Side-chain changes in a minibinder against a Spo0A C-terminal domain

The starting design is a helical minibinder of 87 residues that rests its first two helices on the target, a sporulation initiation factor Spo0A C-terminal domain-containing protein from Hungatella. All structures here are predicted, and the binding outcomes are computed from them, not measured.

Target sequence: MREREIENLLLRLGANRSYTGFYYVISAVQLSIEDGDKLQLISKWLYPEVAKKYHTSVQCVERNIRTLVALIWNKGDRSLLEHIAYTPLRKKPNNAAFISILVSYLCDEN

Starting design: MSDEEKRERSFRRRARRFKRTFRRYLEGRVSRRRFRRAVQRFQANVIILESQGEPELVELAERVLRAGEAALRGDPRARRLYEEVVD

Modelled complex:
Amino acid sequence: MREREIENLLLRLGANRSYTGFYYVISAVQLSIEDGDKLQLISKWLYPEVAKKYHTSVQCVERNIRTLVALIWNKGDRSLLEHIAYTPLRKKPNNAAFISILVSYLCDEN
Amino acid sequence: MSDEEKRERSFRRRARRFKRTFRRYLEGRVSRRRFRRAVQRFQANVIILESQGEPELVELAERVLRAGEAALRGDPRARRLYEEVVD
């Protein structure tokens, strides 16, 4: 339902399915849409649930999302990222901010 | 216009939109579910703003967000907190 929207948005931003972080971000966005408080304490509330789903560690989740964000920032569609964030971005967003950009955009499109 | 000025202008526009929804919620014209989504959206905007190193805007935004969260939880101080940030 929301999964395909998130997937398509990531592809448009320049991500691809060969990055493990691709799937972690989809899950993180779904969980954050359900409960926005998870983004305030991402290491305590969000990463553990993603790690549980994919049978991996919190550190692995953080690292693979960070790698995907770096891919998008360095080689992806930065203009689209700023468009969906509704603001210019001075520097690469951290994982929480990147996930927040996606959540905010998808919630705005009701 | 500089990127800094664009970020401030974009933030102020989003904050005004949130404050309008907040007022309508206090007036009973917006459902709790719809207001909760507006709070979540504004919270995400604050996280984005913080990542970009705008401490003065973040401070302002957090006051607005705190008032909205209080209203969502039914805090009796919510209207007073709204009035403090509505300008």

Binder helix 1 follows the target loop that contains Y86 and P88. Helix 2 lies across the target helix bearing A96, S100 and S104, and reaches the same loop at L89, R90 and K91.

(1) The first variant, R41H, changes a helix 2 arginine that only grazes target S104, C107 and D108. It ranks better than the start and is kept. The histidine packs against target S104 and D108 and hydrogen-bonds to both the side chain and backbone of S104, while binder R14 gains a bond to the backbone of target A85. A compact polar ring probably fits here better than a long arginine.

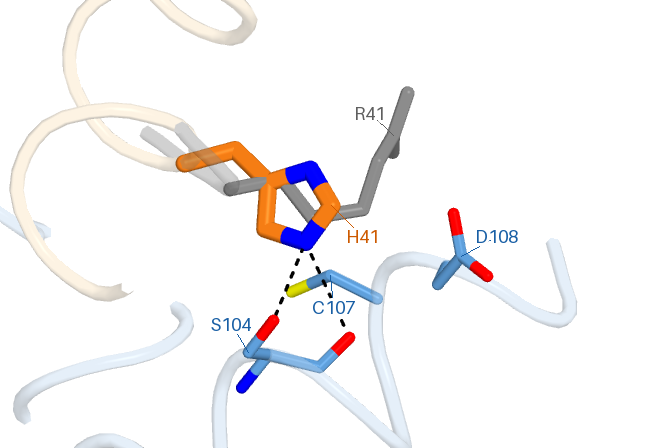
R41H, with the old side chain in gray, the new one in orange, and target S104, C107 and D108 in blue. Only one of the repeated predictions is pictured each time, with dashes for its possible hydrogen bonds; the text goes by what most predictions agree on, which may be fewer bonds.

(2) S51D replaces a helix 2 serine in light contact with target K91, P93, N94 and A97. The variant is predicted to bind more tightly and becomes the best design so far. The aspartate forms a salt bridge with target K91, hydrogen-bonds to the side chain and backbone of N94, and rests against P93 and A97. Its carboxylate appears to suit this basic loop and its hydrogen-bond donors.

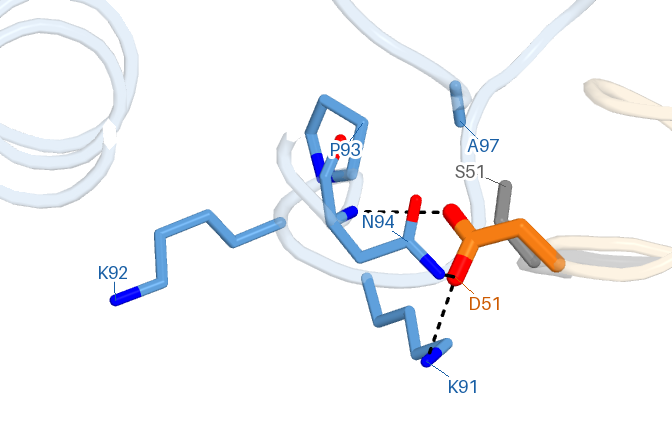
S51D with target K91, K92, P93, N94 and A97.

(3) Near the start of helix 1, D3L changes an aspartate lying against target P88. The predicted effect is negative, so D3 stays. Leucine still touches the proline, but some hydrogen bonds elsewhere disappear, including that from binder R14 to target A85. An acidic residue may help by stabilizing the helix start or complementing the basic target loop.

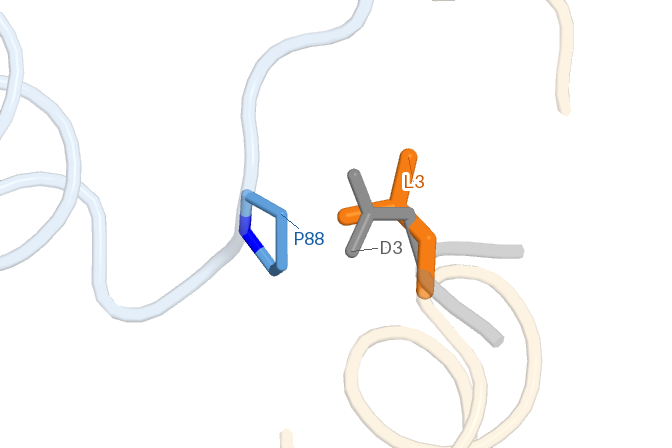
D3L beside target P88.

(4) R17K exchanges a helix 1 arginine that forms a salt bridge with target D108. The ranking is about the same, and the change is not adopted. Lysine preserves the bridge, suggesting that either positive side chain can serve in this setting.

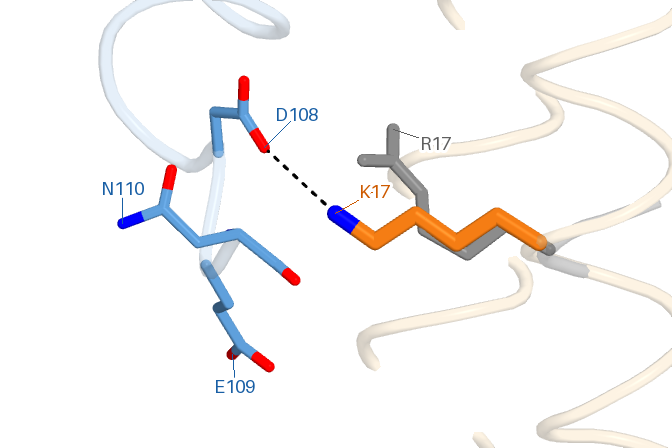
R17K with target D108, E109 and N110.

(5) In helix 2, N45F replaces an asparagine hydrogen-bonded to target S104. This variant comes out behind in the prediction and is set aside. The phenylalanine finds no consistent partner, and binder H41 also loses its hydrogen bonds to S104. In this background, the ring seems to disturb a polar network with little in return.

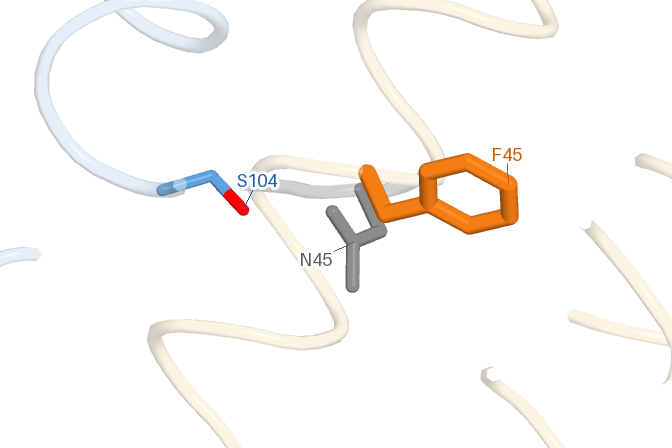
N45F near target S104.

(6) F11Y adds a hydroxyl to a helix 1 residue that has no lasting contact with the target. The result is expected to be a weaker binder, and F11 is retained. Tyrosine makes no lasting contact either, so the interface offers no clear explanation.

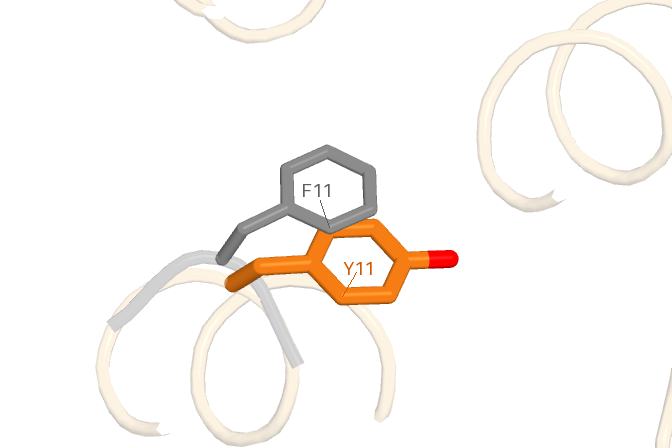
F11Y, with no target residue near enough to be drawn.

(7) N45Y again changes the helix 2 asparagine that bonds to target S104. It ranks far worse than the best design so far and is dropped. The tyrosine merely brushes target A85, and binder R37 now sits near the like-charged target R2. A likely cost is giving up a hydrogen bond for a large ring that fails to pack.

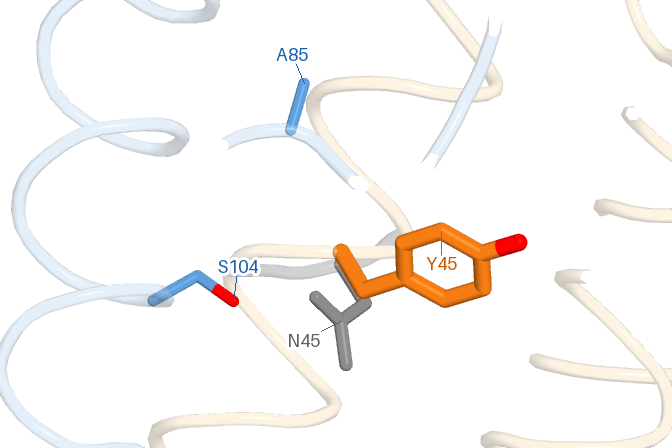
N45Y with target A85 and S104.

(8) This variant combines D3H, at the helix 1 contact with target P88, and I47M, at a helix 2 isoleucine nestled against target L39, A96 and S100. The predicted effect is strongly negative, and neither change is kept. Histidine scarcely reaches P88, and methionine holds only the L39 contact. Looser packing at both sites is a plausible cause, although their shares cannot be separated.

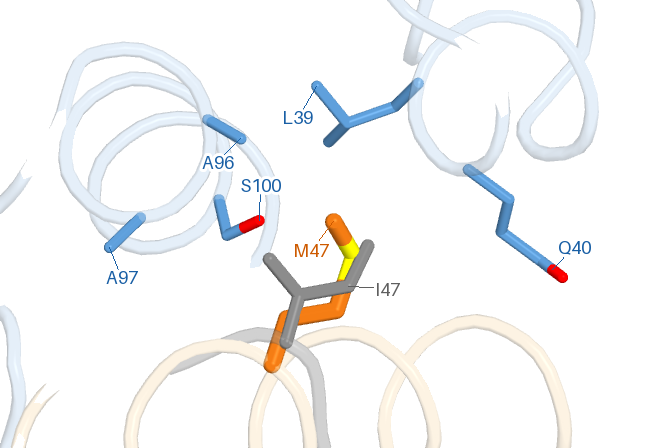
I47M with target L39, Q40, A96, A97 and S100.

(9) A44T enlarges a helix 2 alanine that sits against target S100. The variant is predicted to bind much more weakly, so alanine stays. Threonine still contacts S100, but the neighboring binder N45 loses its hydrogen bond to target S104. The helices probably approach too closely here to accommodate a branched side chain.

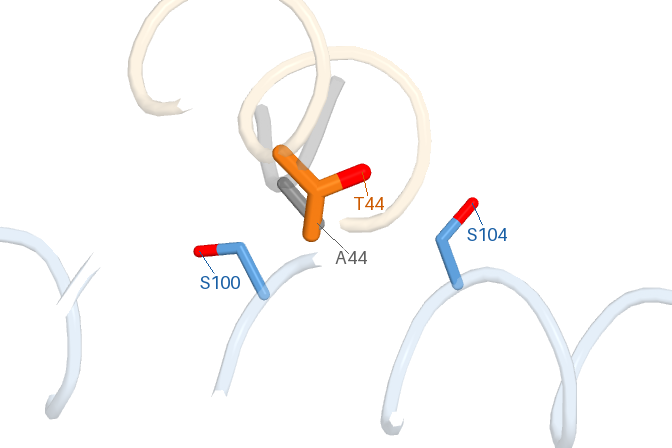
A44T with target S100 and S104.

(10) K6R changes a helix 1 lysine resting on target P88. The prediction is essentially unchanged, and K6 remains. Arginine makes the same contact, presumably because it offers a similarly long, positively charged side chain.

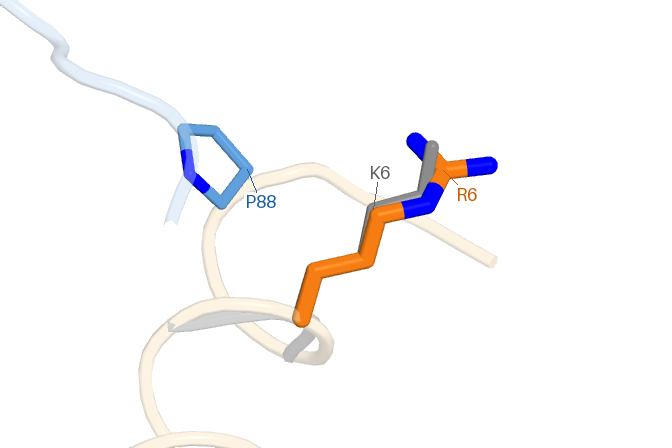
K6R beside target P88.

(11) Q40I and N45F are made together in helix 2, where binder Q40 touches target G36 and binder N45 bonds to target S104. The pair comes out ahead in the prediction, and both changes join R41H and S51D in the best design so far. Binder I40 packs against target C107, and F45 against target Y86 and T87. Binder R36 and R37 gain hydrogen bonds to the backbones of target E34 and L106, respectively, while helix 1 gives up some loop contacts. Since N45F alone ranks worse, Q40I may shift the helix so that the ring finds a surface to rest on. Q40I is not tested alone, so whether the gain needs F45 is unknown.

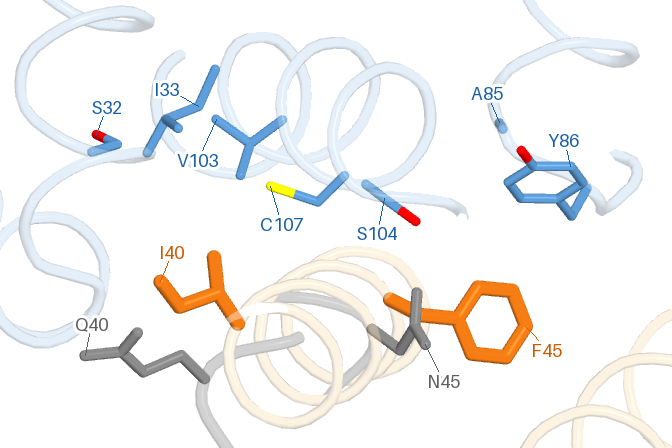
Q40I and N45F with target residues including A85, Y86, V103, S104 and C107.

(12) R14Q removes the charge from a helix 1 residue that now lies against target Y86. The variant ranks worse and is not carried forward. Glutamine keeps that contact, and binder R37 even gains a salt bridge with target E109, so the contacts do not account for the decline. Arginine's length or charge may suit the tyrosine and the acidic D108 nearby on the target.

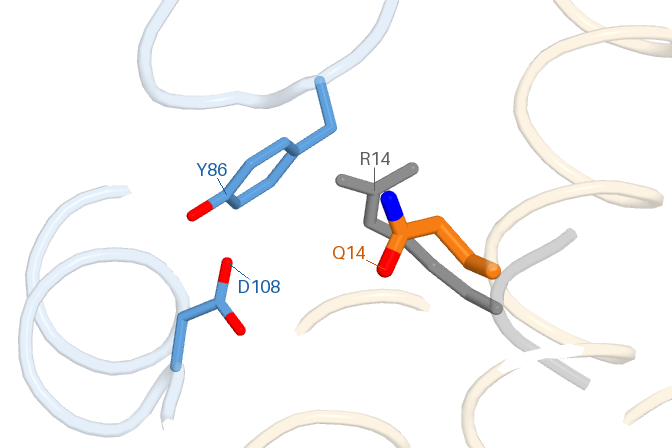
R14Q with target Y86 and D108.

(13) I48V shortens a helix 2 isoleucine packed against target S100 and I101. It comes out about level in the prediction, and I48 stays. Valine holds both contacts, although binder I47 loses touch with target A96. The position appears to tolerate a slightly smaller branched hydrophobic residue.

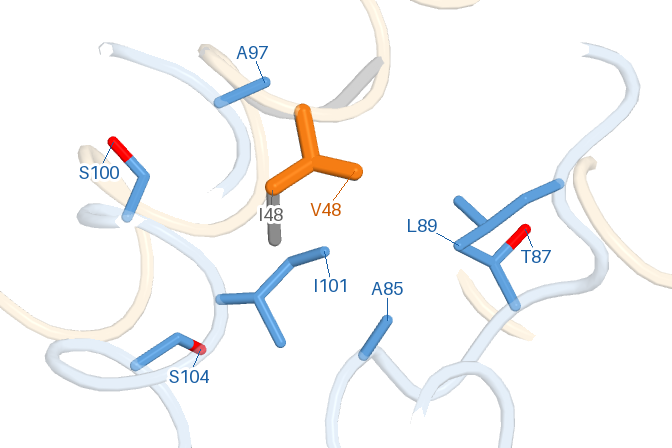
I48V with target residues including L89, A97, S100 and I101.

(14) R34N replaces a helix 2 arginine that leans on target E109. This variant is expected to be a much weaker binder and is discarded. Asparagine makes no stable contact, binder R37 loses its bond to target L106, and binder H41 and F45 both part from target Y86. The long, positive arginine may steady helix 2 against the target's acidic end.

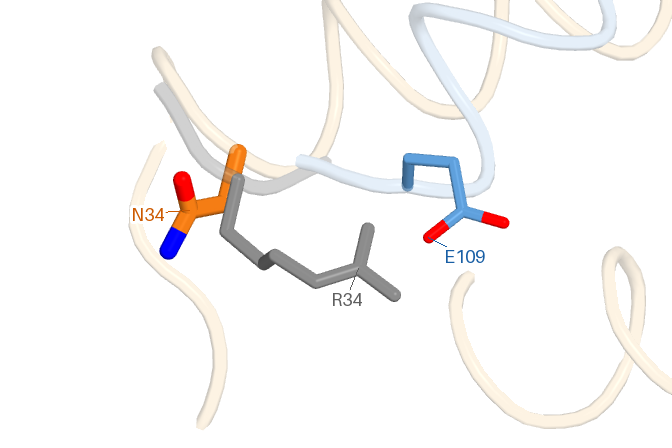
R34N near target E109.

(15) R14Q and I48V are combined, changing the helix 1 contact with target Y86 and the helix 2 contact with target S100 and I101. The predicted effect is negative, and the pair is not kept. Both new residues retain those partners, while binder I47 again loses target A96. The single variants point to R14Q as the likelier source of the loss.

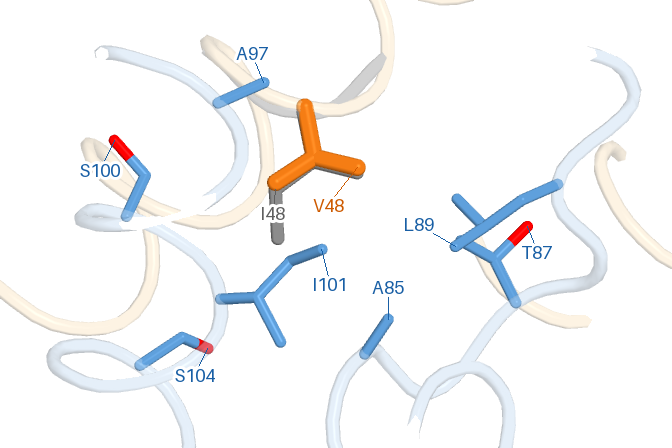
I48V in the paired variant, with target residues including S100, I101 and S104.

(16) D3L and R17K together change the helix 1 residues that touch target P88 and form a salt bridge with target D108. The variant falls far behind in the prediction and is dropped. Both interactions persist, and the lysine also reaches target N110, but binder I40 leaves target C107 and binder Q52 loses one hydrogen bond to target R90. The loss exceeds that of D3L in an earlier background, where R17K is neutral, so the combination or the altered helix 2 may amplify the cost.

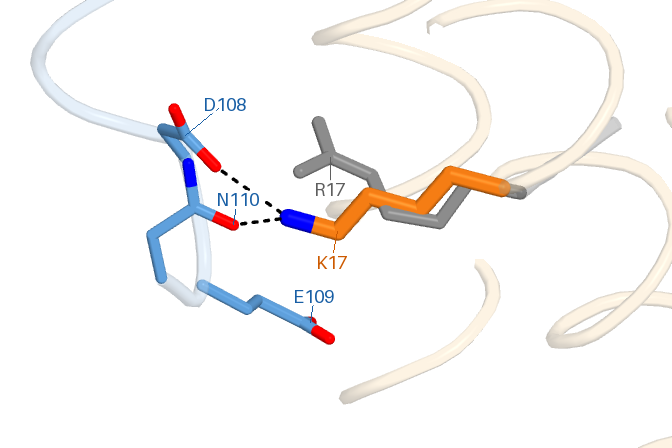
R17K in the paired variant, with target D108, E109 and N110.

The best design overall is variant 11, which carries Q40I, H41 in place of R41, N45F and S51D. It ranks far better than the start, and its interface is predicted with confidence.

Final design: MSDEEKRERSFRRRARRFKRTFRRYLEGRVSRRRFRRAVIHFQAFVIILEDQGEPELVELAERVLRAGEAALRGDPRARRLYEEVVD

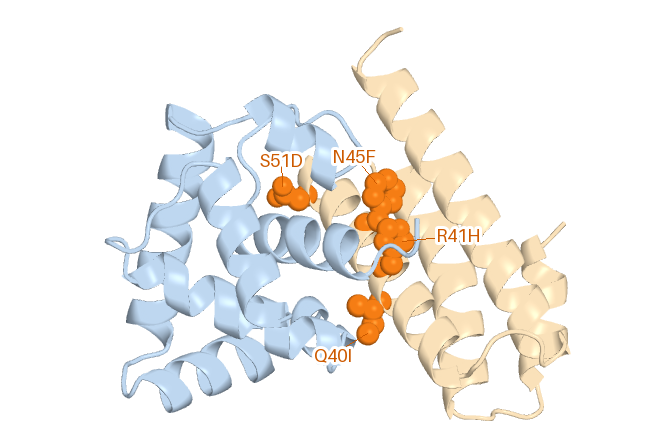
The final complex, with the target in pale blue, the binder in pale orange, and side chains that differ from the start as orange spheres.

The predictions favor a binder whose helix 2 combines close packing with two polar anchors: a histidine at position 41 that bonds to target S104, and an aspartate at 51 that pairs with target K91 and N94. Between them, they favor a small alanine at 44 and branched hydrophobic residues at 47 and 48, around target S100, with valine tolerated at 48. Isoleucine at 40 and phenylalanine at 45 are favored as a pair, covering target C107, Y86 and T87.

At the edges, the predictions favor keeping binder R34 by target E109, R14 on target Y86 and D3 by target P88. Lysine and arginine are about equivalent at binder positions 6 and 17 when exchanged singly. The changes they disfavor are added bulk at 44, an aromatic ring at 45 with nothing to pack against, tyrosine at 11, the D3H and I47M pair, and uncharged replacements at 3, 14 or 34, even where the original contact survives.